Biochemist: The target is a DUF1428 domain-containing protein from Nitrosocosmicus, with this sequence: MGLTMGKMILMDTAENDRREEGNYVEFVLYRIPKKNHEPMLQTVRRIIDIVAKEDVRFDCFGLIGSEDLPGFTNITKTMSANPGDEEIWINMVSYKGRQHRDEIVAKISNDKESQEIYGKLMSLITPGSGLTNGEFMRLNA

The starting design is a 68-residue minibinder: MNMMLYVLLKAYEQQGGFDKEGYKKMRMDTADELGYSEEEKEKYKKLIDKSAELMEKAYKEYMKRKKQ

Where does it sit?

Structural biologist: Its first helix lies along the target's helical surface from V105 to M122. Its second crosses target S123, its third covers target P127, and the loop between those two reaches target K35 and N36. These structures and all the binding effects are computed rather than measured, so they may be mistaken.

Biochemist: The best design so far is our reference. Binder M4 nestles among target Y118, L121, M122, I125 and L131, while binder K10 touches target S109. Does M4S with K10Q weaken the hold?

Structural biologist: Yes, the predicted hold is reduced, so the start remains the reference. Binder Q10 hydrogen-bonds to target S109 and N110, but S4 reaches only target Y118. The new bonds probably cannot repay the lost hydrophobic contact.

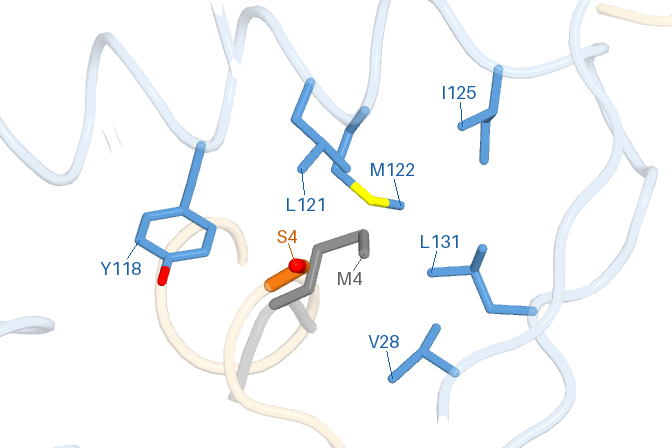
M4S beside target Y118, L121 and M122, with the old side chain gray, the new one orange and target residues blue. Only one of the repeated predictions is pictured each time, with dashes for its possible hydrogen bonds; only those that persist from model to model count as bonds in the text.

Biochemist: Binder M1 makes a backbone hydrogen bond to target R101, and binder M28 has no lasting contact. Is binding enhanced by M1L with M28N?

Structural biologist: Yes, enhanced in the prediction, and this variant becomes the reference. L1 keeps the bond, N28 stays unengaged, and binder G35 gains a backbone hydrogen bond to target K35. The substituted residues' contacts don't explain the gain.

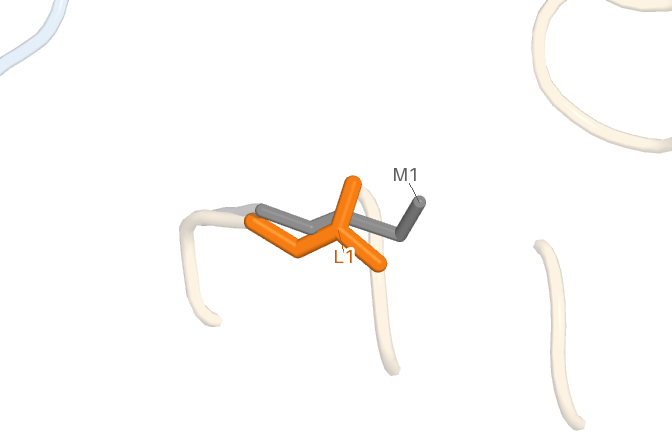
The M1L substitution, with no target residue near enough to draw.

Biochemist: Binder L34 touches target P39, binder Y36 meets target K35 and hydrogen-bonds to target N36, and binder M55 grazes target M122. If the reference acquires L34N, Y36F and M55L, which way does binding move?

Structural biologist: Probably nowhere; predicted binding stays about flat, and the reference stands. N34 takes over hydrogen bonding to target N36, F36 lies against target P33, K35 and N36, and L55 remains peripheral. The polar role may simply pass between neighbours.

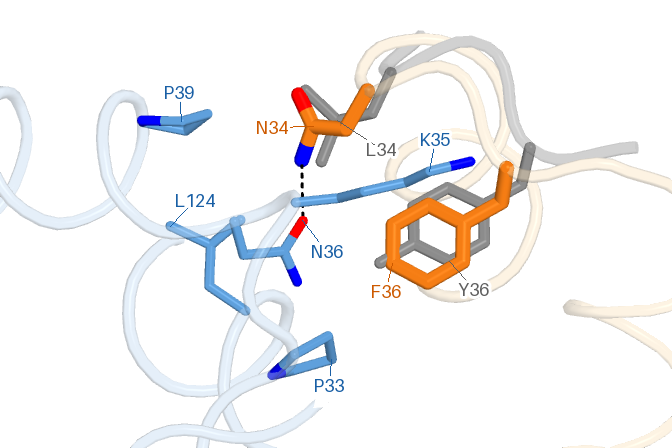
Y36F and L34N with target P33, K35, N36 and P39.

Biochemist: Binder Y6 rests on target V105 and S109, binder K43 forms a salt bridge with target D85, and binder S51 touches target P127. How do Y6L, K43N and S51L affect recognition?

Structural biologist: Predicted recognition suffers badly. L6 retains only target V105, N43 loses the bridge, and L51 still meets target P127. Binder M26 and R27 also lose packing against target S123, so several losses may add up.

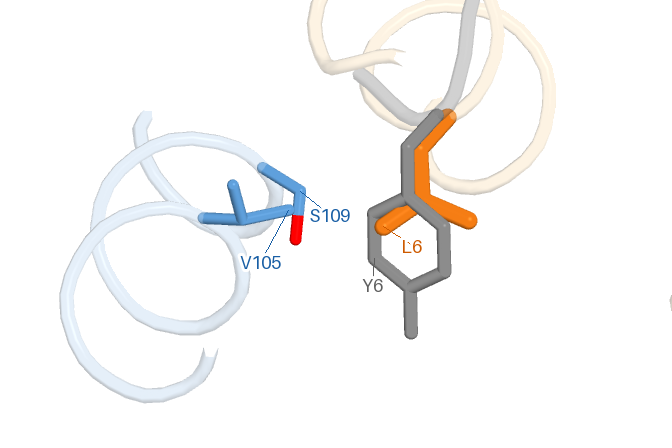
Y6L with target V105 and S109.

Biochemist: Binder M3 sits among target Y95, V105, I108 and Y118, while binder E33 pairs with target K120. Evaluate the effect of M3F with E33Q on affinity.

Structural biologist: Computed affinity decreases sharply. F3 keeps only target V105 and I108, and neutral Q33 gives up the salt bridge. A rigid ring may fit less well than flexible methionine, though the missing charge could matter too.

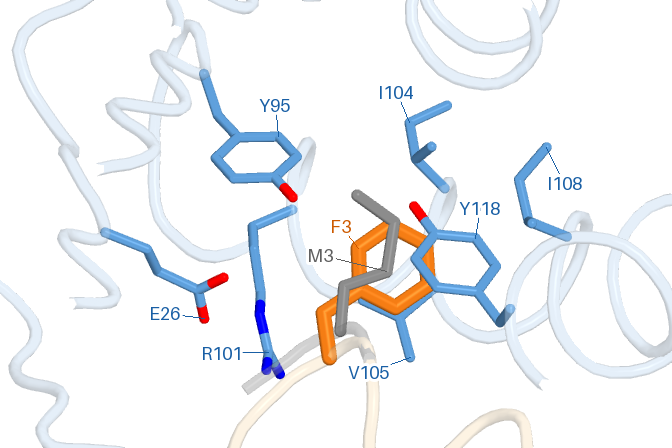
M3F with target Y95, V105, I108 and Y118.

Biochemist: Binder M4 now contacts target Y118, L121 and I125, and binder A11 touches target Q115. After M4S with A11L, is the target bound more or less avidly?

Structural biologist: Far less avidly, the model suggests. L11 still meets target Q115, but S4 again reaches only target Y118. Both serine variants fare worse, hinting that this hydrophobic patch needs a longer, nonpolar side chain.

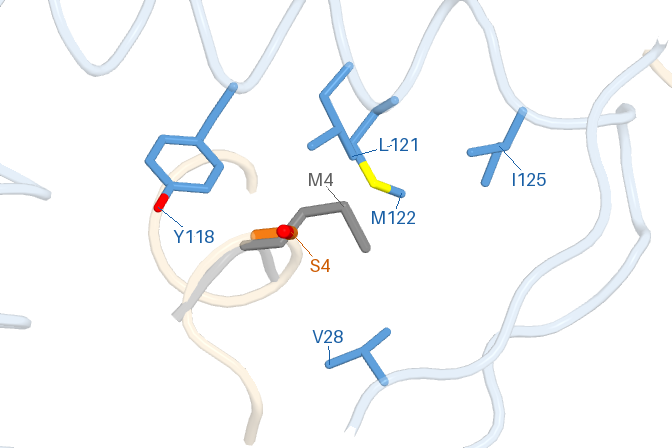
M4S with target Y118, L121 and I125.

Biochemist: In the binder's third helix, L47 and S51 both lean on target P127. Does L47E with S51K loosen the hold?

Structural biologist: Yes, the predicted hold is greatly reduced. E47 stays against the proline, while K51 only skims target M122, P127 and G128. Charged groups probably make a poor cover for a nonpolar proline ring.

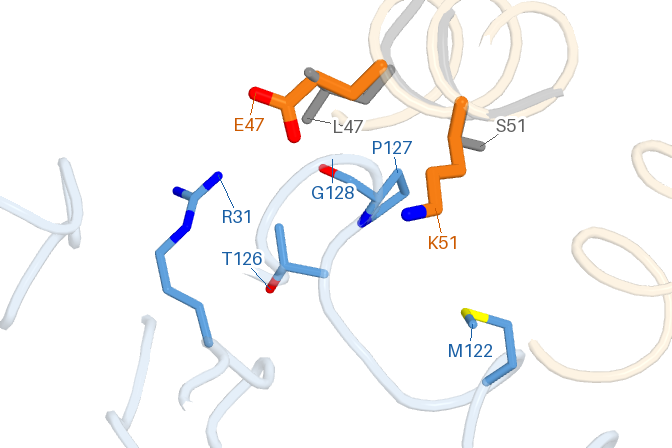
L47E and S51K with target M122, P127 and G128.

Biochemist: Binder E33 bridges to target K120, and binder L47 covers target P127. Does E33R with L47M enhance binding?

Structural biologist: No, predicted binding is diminished. M47 preserves the proline contact, but R33 finds no stable partner. Reversing the charge near a target lysine seems the likelier cause.

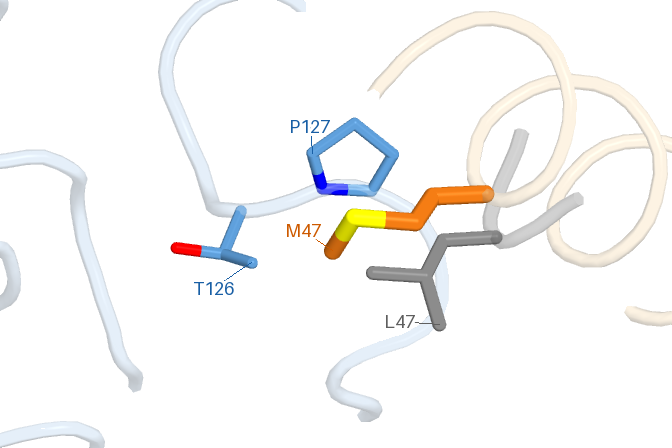
L47M with target T126 and P127.

Biochemist: Binder L34 meets target P39, and binder K43 pairs with target D85. Suppose the reference takes L34Y and K43H: where does binding go?

Structural biologist: Downward, by the prediction. Y34 keeps target P39 and adds contact with target L124 and a hydrogen bond to target K120, but H43 disengages. Histidine is mostly uncharged, and losing the salt bridge may outweigh the tyrosine's additions.

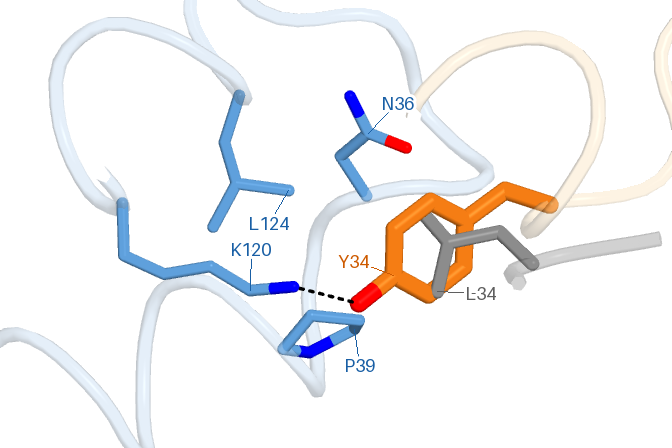
L34Y with target P39, K120 and L124.

Biochemist: Binder N2 touches target V28, binder Y6 meets target V105 and S109, and binder L8 meets target Y118 and M122. What do N2P, Y6N and L8F do to recognition?

Structural biologist: Predicted recognition improves, and all three enter the reference. P2 rests against target E26 and N133, N6 keeps target V105 while hydrogen-bonding to target S109, and F8 covers target G119 and M122. Proline may steady the start of the helix, asparagine suits a hydroxyl partner, and glycine leaves room for a ring, but the credit can't be divided.

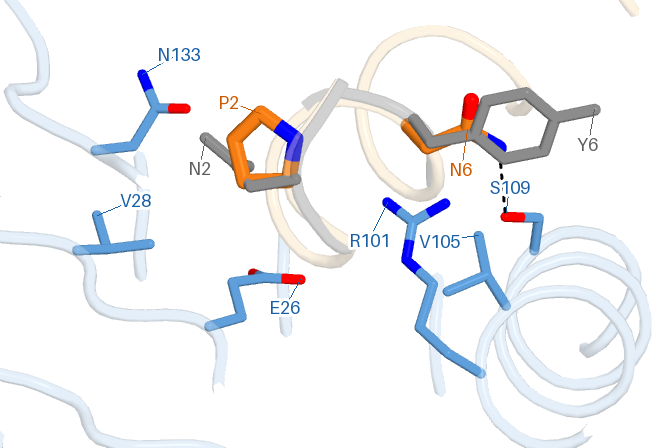
N2P and Y6N with target E26, V105, S109 and N133.

Biochemist: In the binder's loop, G35 has a backbone hydrogen bond to target K35, and Y36 engages target K35 and N36. Does G35A with Y36M reduce the hold?

Structural biologist: Yes, the modelled hold weakens. A35 only brushes target K35, M36 has no lasting contact, and the bridge to target D85 disappears. The loop may depend on glycine's flexibility, an aromatic ring, or both.

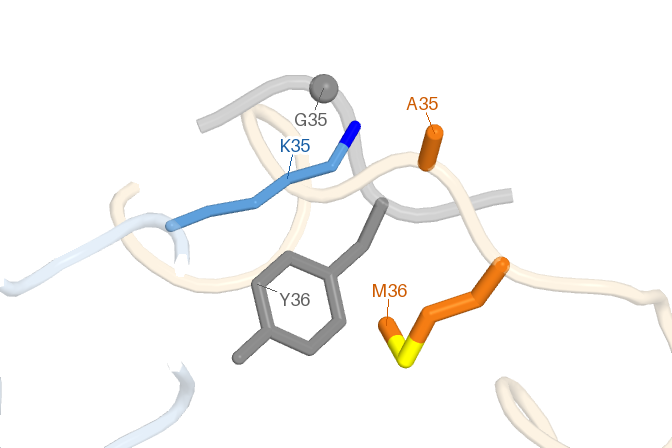
G35A and Y36M near target K35, with the old binder laid onto the new pose.

Biochemist: Binder A11 touches target Q115, and binder E40 pairs with target K35. Is binding enhanced by A11V with E40K?

Structural biologist: No, diminished in the model. K40 pairs with target D85 instead, and V11 keeps its contact, but binder Q14 loses hydrogen bonds to target N110 and K112. The replacement bridge apparently fails to cover the losses.

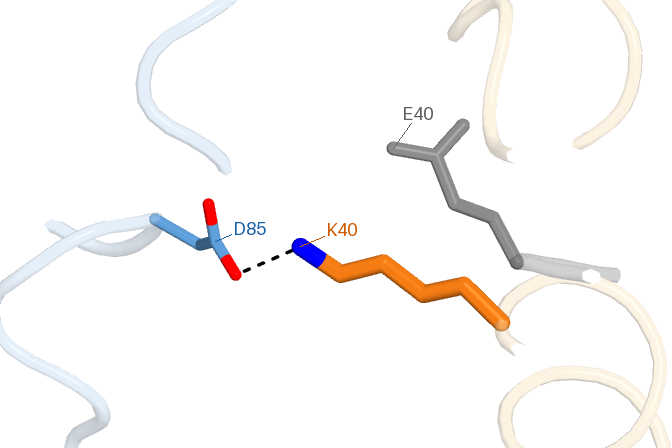
E40K near target D85, with the old binder laid onto the new pose.

Biochemist: Binder F8 covers target G119 and M122, while binder K43 bridges to target D85. With F8K and K43Y, which way would binding move?

Structural biologist: Steeply downward, the prediction says. K8 reaches the same residues, but Y43 has no stable partner, and binder T30 loses its hydrogen bond to target S123. Placing charge on a nonpolar patch while removing it from a salt bridge is probably costly.

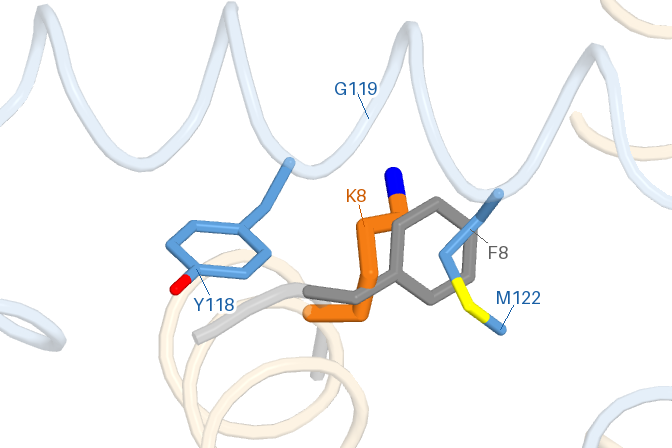
F8K with target Y118, G119 and M122.

Biochemist: Binder V7 is surrounded by target I108, S109, S114, Q115 and Y118. Binder T30 hydrogen-bonds to target S123 and touches target L124, and binder L34 meets target P39. How does recognition respond to V7I, T30I and L34F?

Structural biologist: Modelled recognition suffers greatly. I7 loses target S114, I30 touches target S123 without the bond, and F34 leaves target P39. The missing hydroxyl and the added bulk could both contribute.

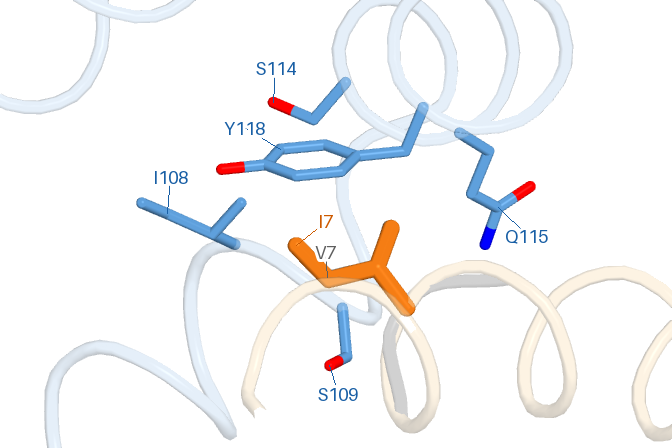
V7I with target I108, S109, S114, Q115 and Y118.

Biochemist: Binder R27 hydrogen-bonds to the backbone of target M122, S123 and I125 and lies against target S123 and P127. Binder L54 grazes target G128. Evaluate R27H with L54E for affinity.

Structural biologist: Predicted affinity increases, making this the reference. H27 keeps the packing without those hydrogen bonds, E54 has no lasting contact, and binder M3 regains target Y118. The contacts offer no clear explanation.

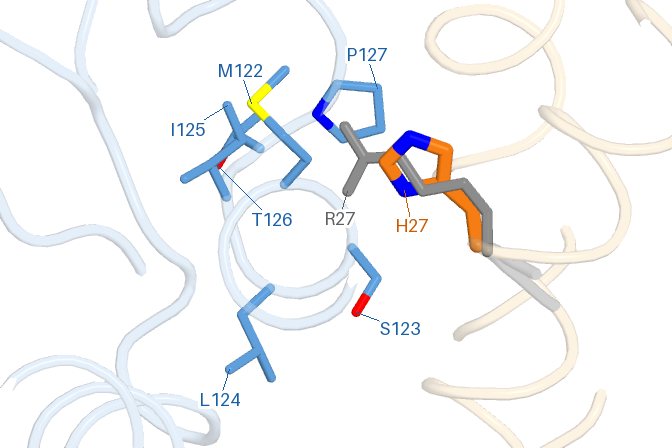
R27H with target M122, S123, I125 and P127.

Biochemist: Binder H27 now touches target S123 and P127, and binder S51 shares that proline. After H27Y with S51L, is binding more or less avid?

Structural biologist: Much less avid, as modelled. Y27 adds target M122, but L51 only skims target P127 and G128, and binder P2 and M3 lose their contacts with target E26. Larger side chains around the proline may displace the binder.

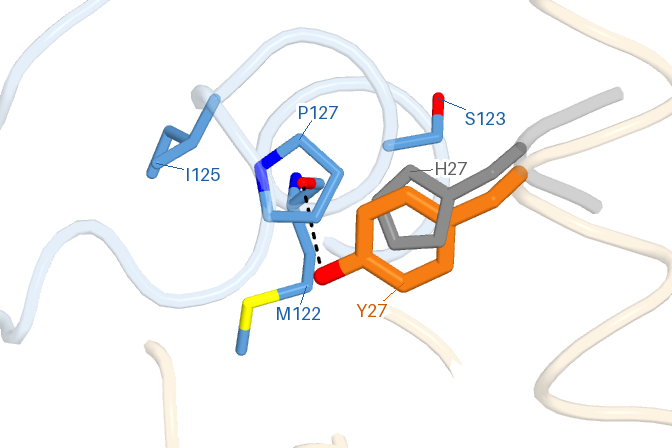
H27Y with target M122, S123 and P127.

Biochemist: Binder V7 contacts target I108, S109, Q115 and Y118, and binder E40 pairs with target K35. Does V7T with E40W lessen the hold?

Structural biologist: Yes, the expected hold is reduced. T7 keeps those neighbours and adds target S114 and hydrogen bonding to target S109. However, W40 disengages and binder K43 loses target D85, so the broken salt bridges are the likelier cause.

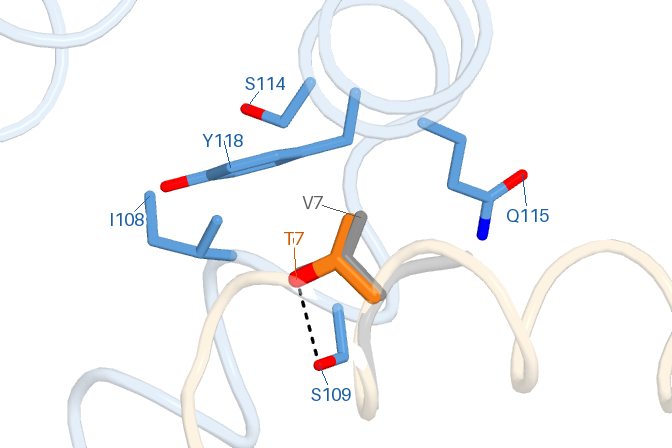
V7T with target I108, S109, S114, Q115 and Y118.

Biochemist: Binder E33 pairs with target K120, while binder Y44 just brushes target P33, T126 and P127. Does E33A with Y44R enhance binding?

Structural biologist: No, computed binding is diminished. R44 settles against target P127, but A33 cannot form a salt bridge, and the bridge to target D85 goes too. This again suggests that an acid is useful at binder position 33.

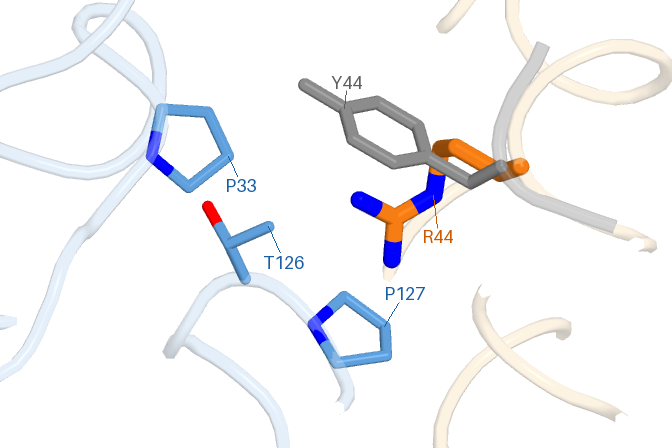
Y44R with target P33, T126 and P127.

Biochemist: Binder L1 has a backbone bond to target R101, binder V7 sits among target I108, S109, Q115 and Y118, and binder Q14 hydrogen-bonds to target N110, K112 and Q115. Where would L1N, V7L and Q14W take binding?

Structural biologist: Far downward, by the prediction. N1 loses its bond, L7 gains a backbone bond to target S109 but packs against only target I108 and Y118, and W14 touches target N110 and Q115 without hydrogen bonds. Extra bulk and lost polar contacts may unsettle the first helix.

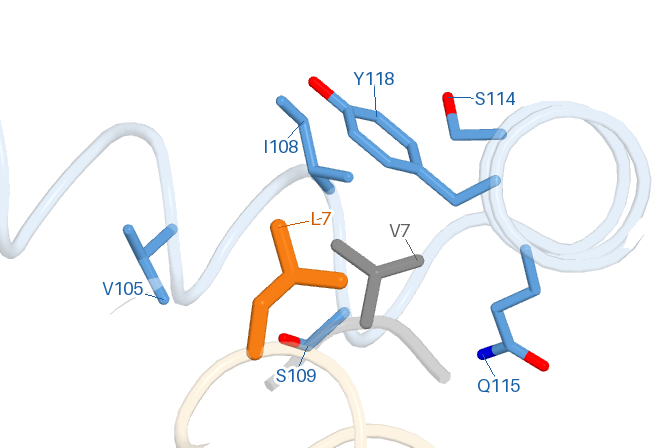
V7L with target I108, S109, Q115 and Y118.

Biochemist: Which design comes out best overall?

Structural biologist: The reference carrying M1L, N2P, Y6N, L8F, R27H, M28N and L54E. It is predicted to bind far better than the start, with a confidently modelled interface. Its sequence is: LPMMLNVFLKAYEQQGGFDKEGYKKMHNDTADELGYSEEEKEKYKKLIDKSAEEMEKAYKEYMKRKKQ

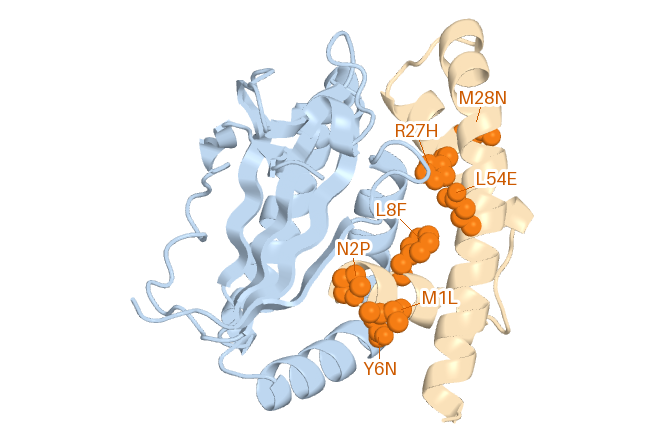
The final complex, with the target pale blue, the binder pale orange and side chains that differ from the start as orange spheres.

Biochemist: What does this target want from a binder?

Structural biologist: The substitutions come in groups, so individual preferences are inferences. In the binder's first helix, the predictions favor flexible, nonpolar methionines at 3 and 4, compact valine at 7 and a hydrophobic residue such as phenylalanine at 8. Proline at 2 and hydrogen-bonding amides at 6 and 14 suit the edges.

Further along, they favor threonine at binder position 30 for target S123, and histidine at 27, a nonpolar 47 and a small 51 around target P127. Binder L34, G35 and an aromatic 36 suit the target's K35 to P39 stretch. Acids at binder positions 33 and 40 and lysine at 43 complement target K120, K35 and D85, respectively.

They disfavor shrinking binder position 4, enlarging 7 or 51, putting charge on the nonpolar patches, and giving up salt bridges, even when new contacts appear elsewhere.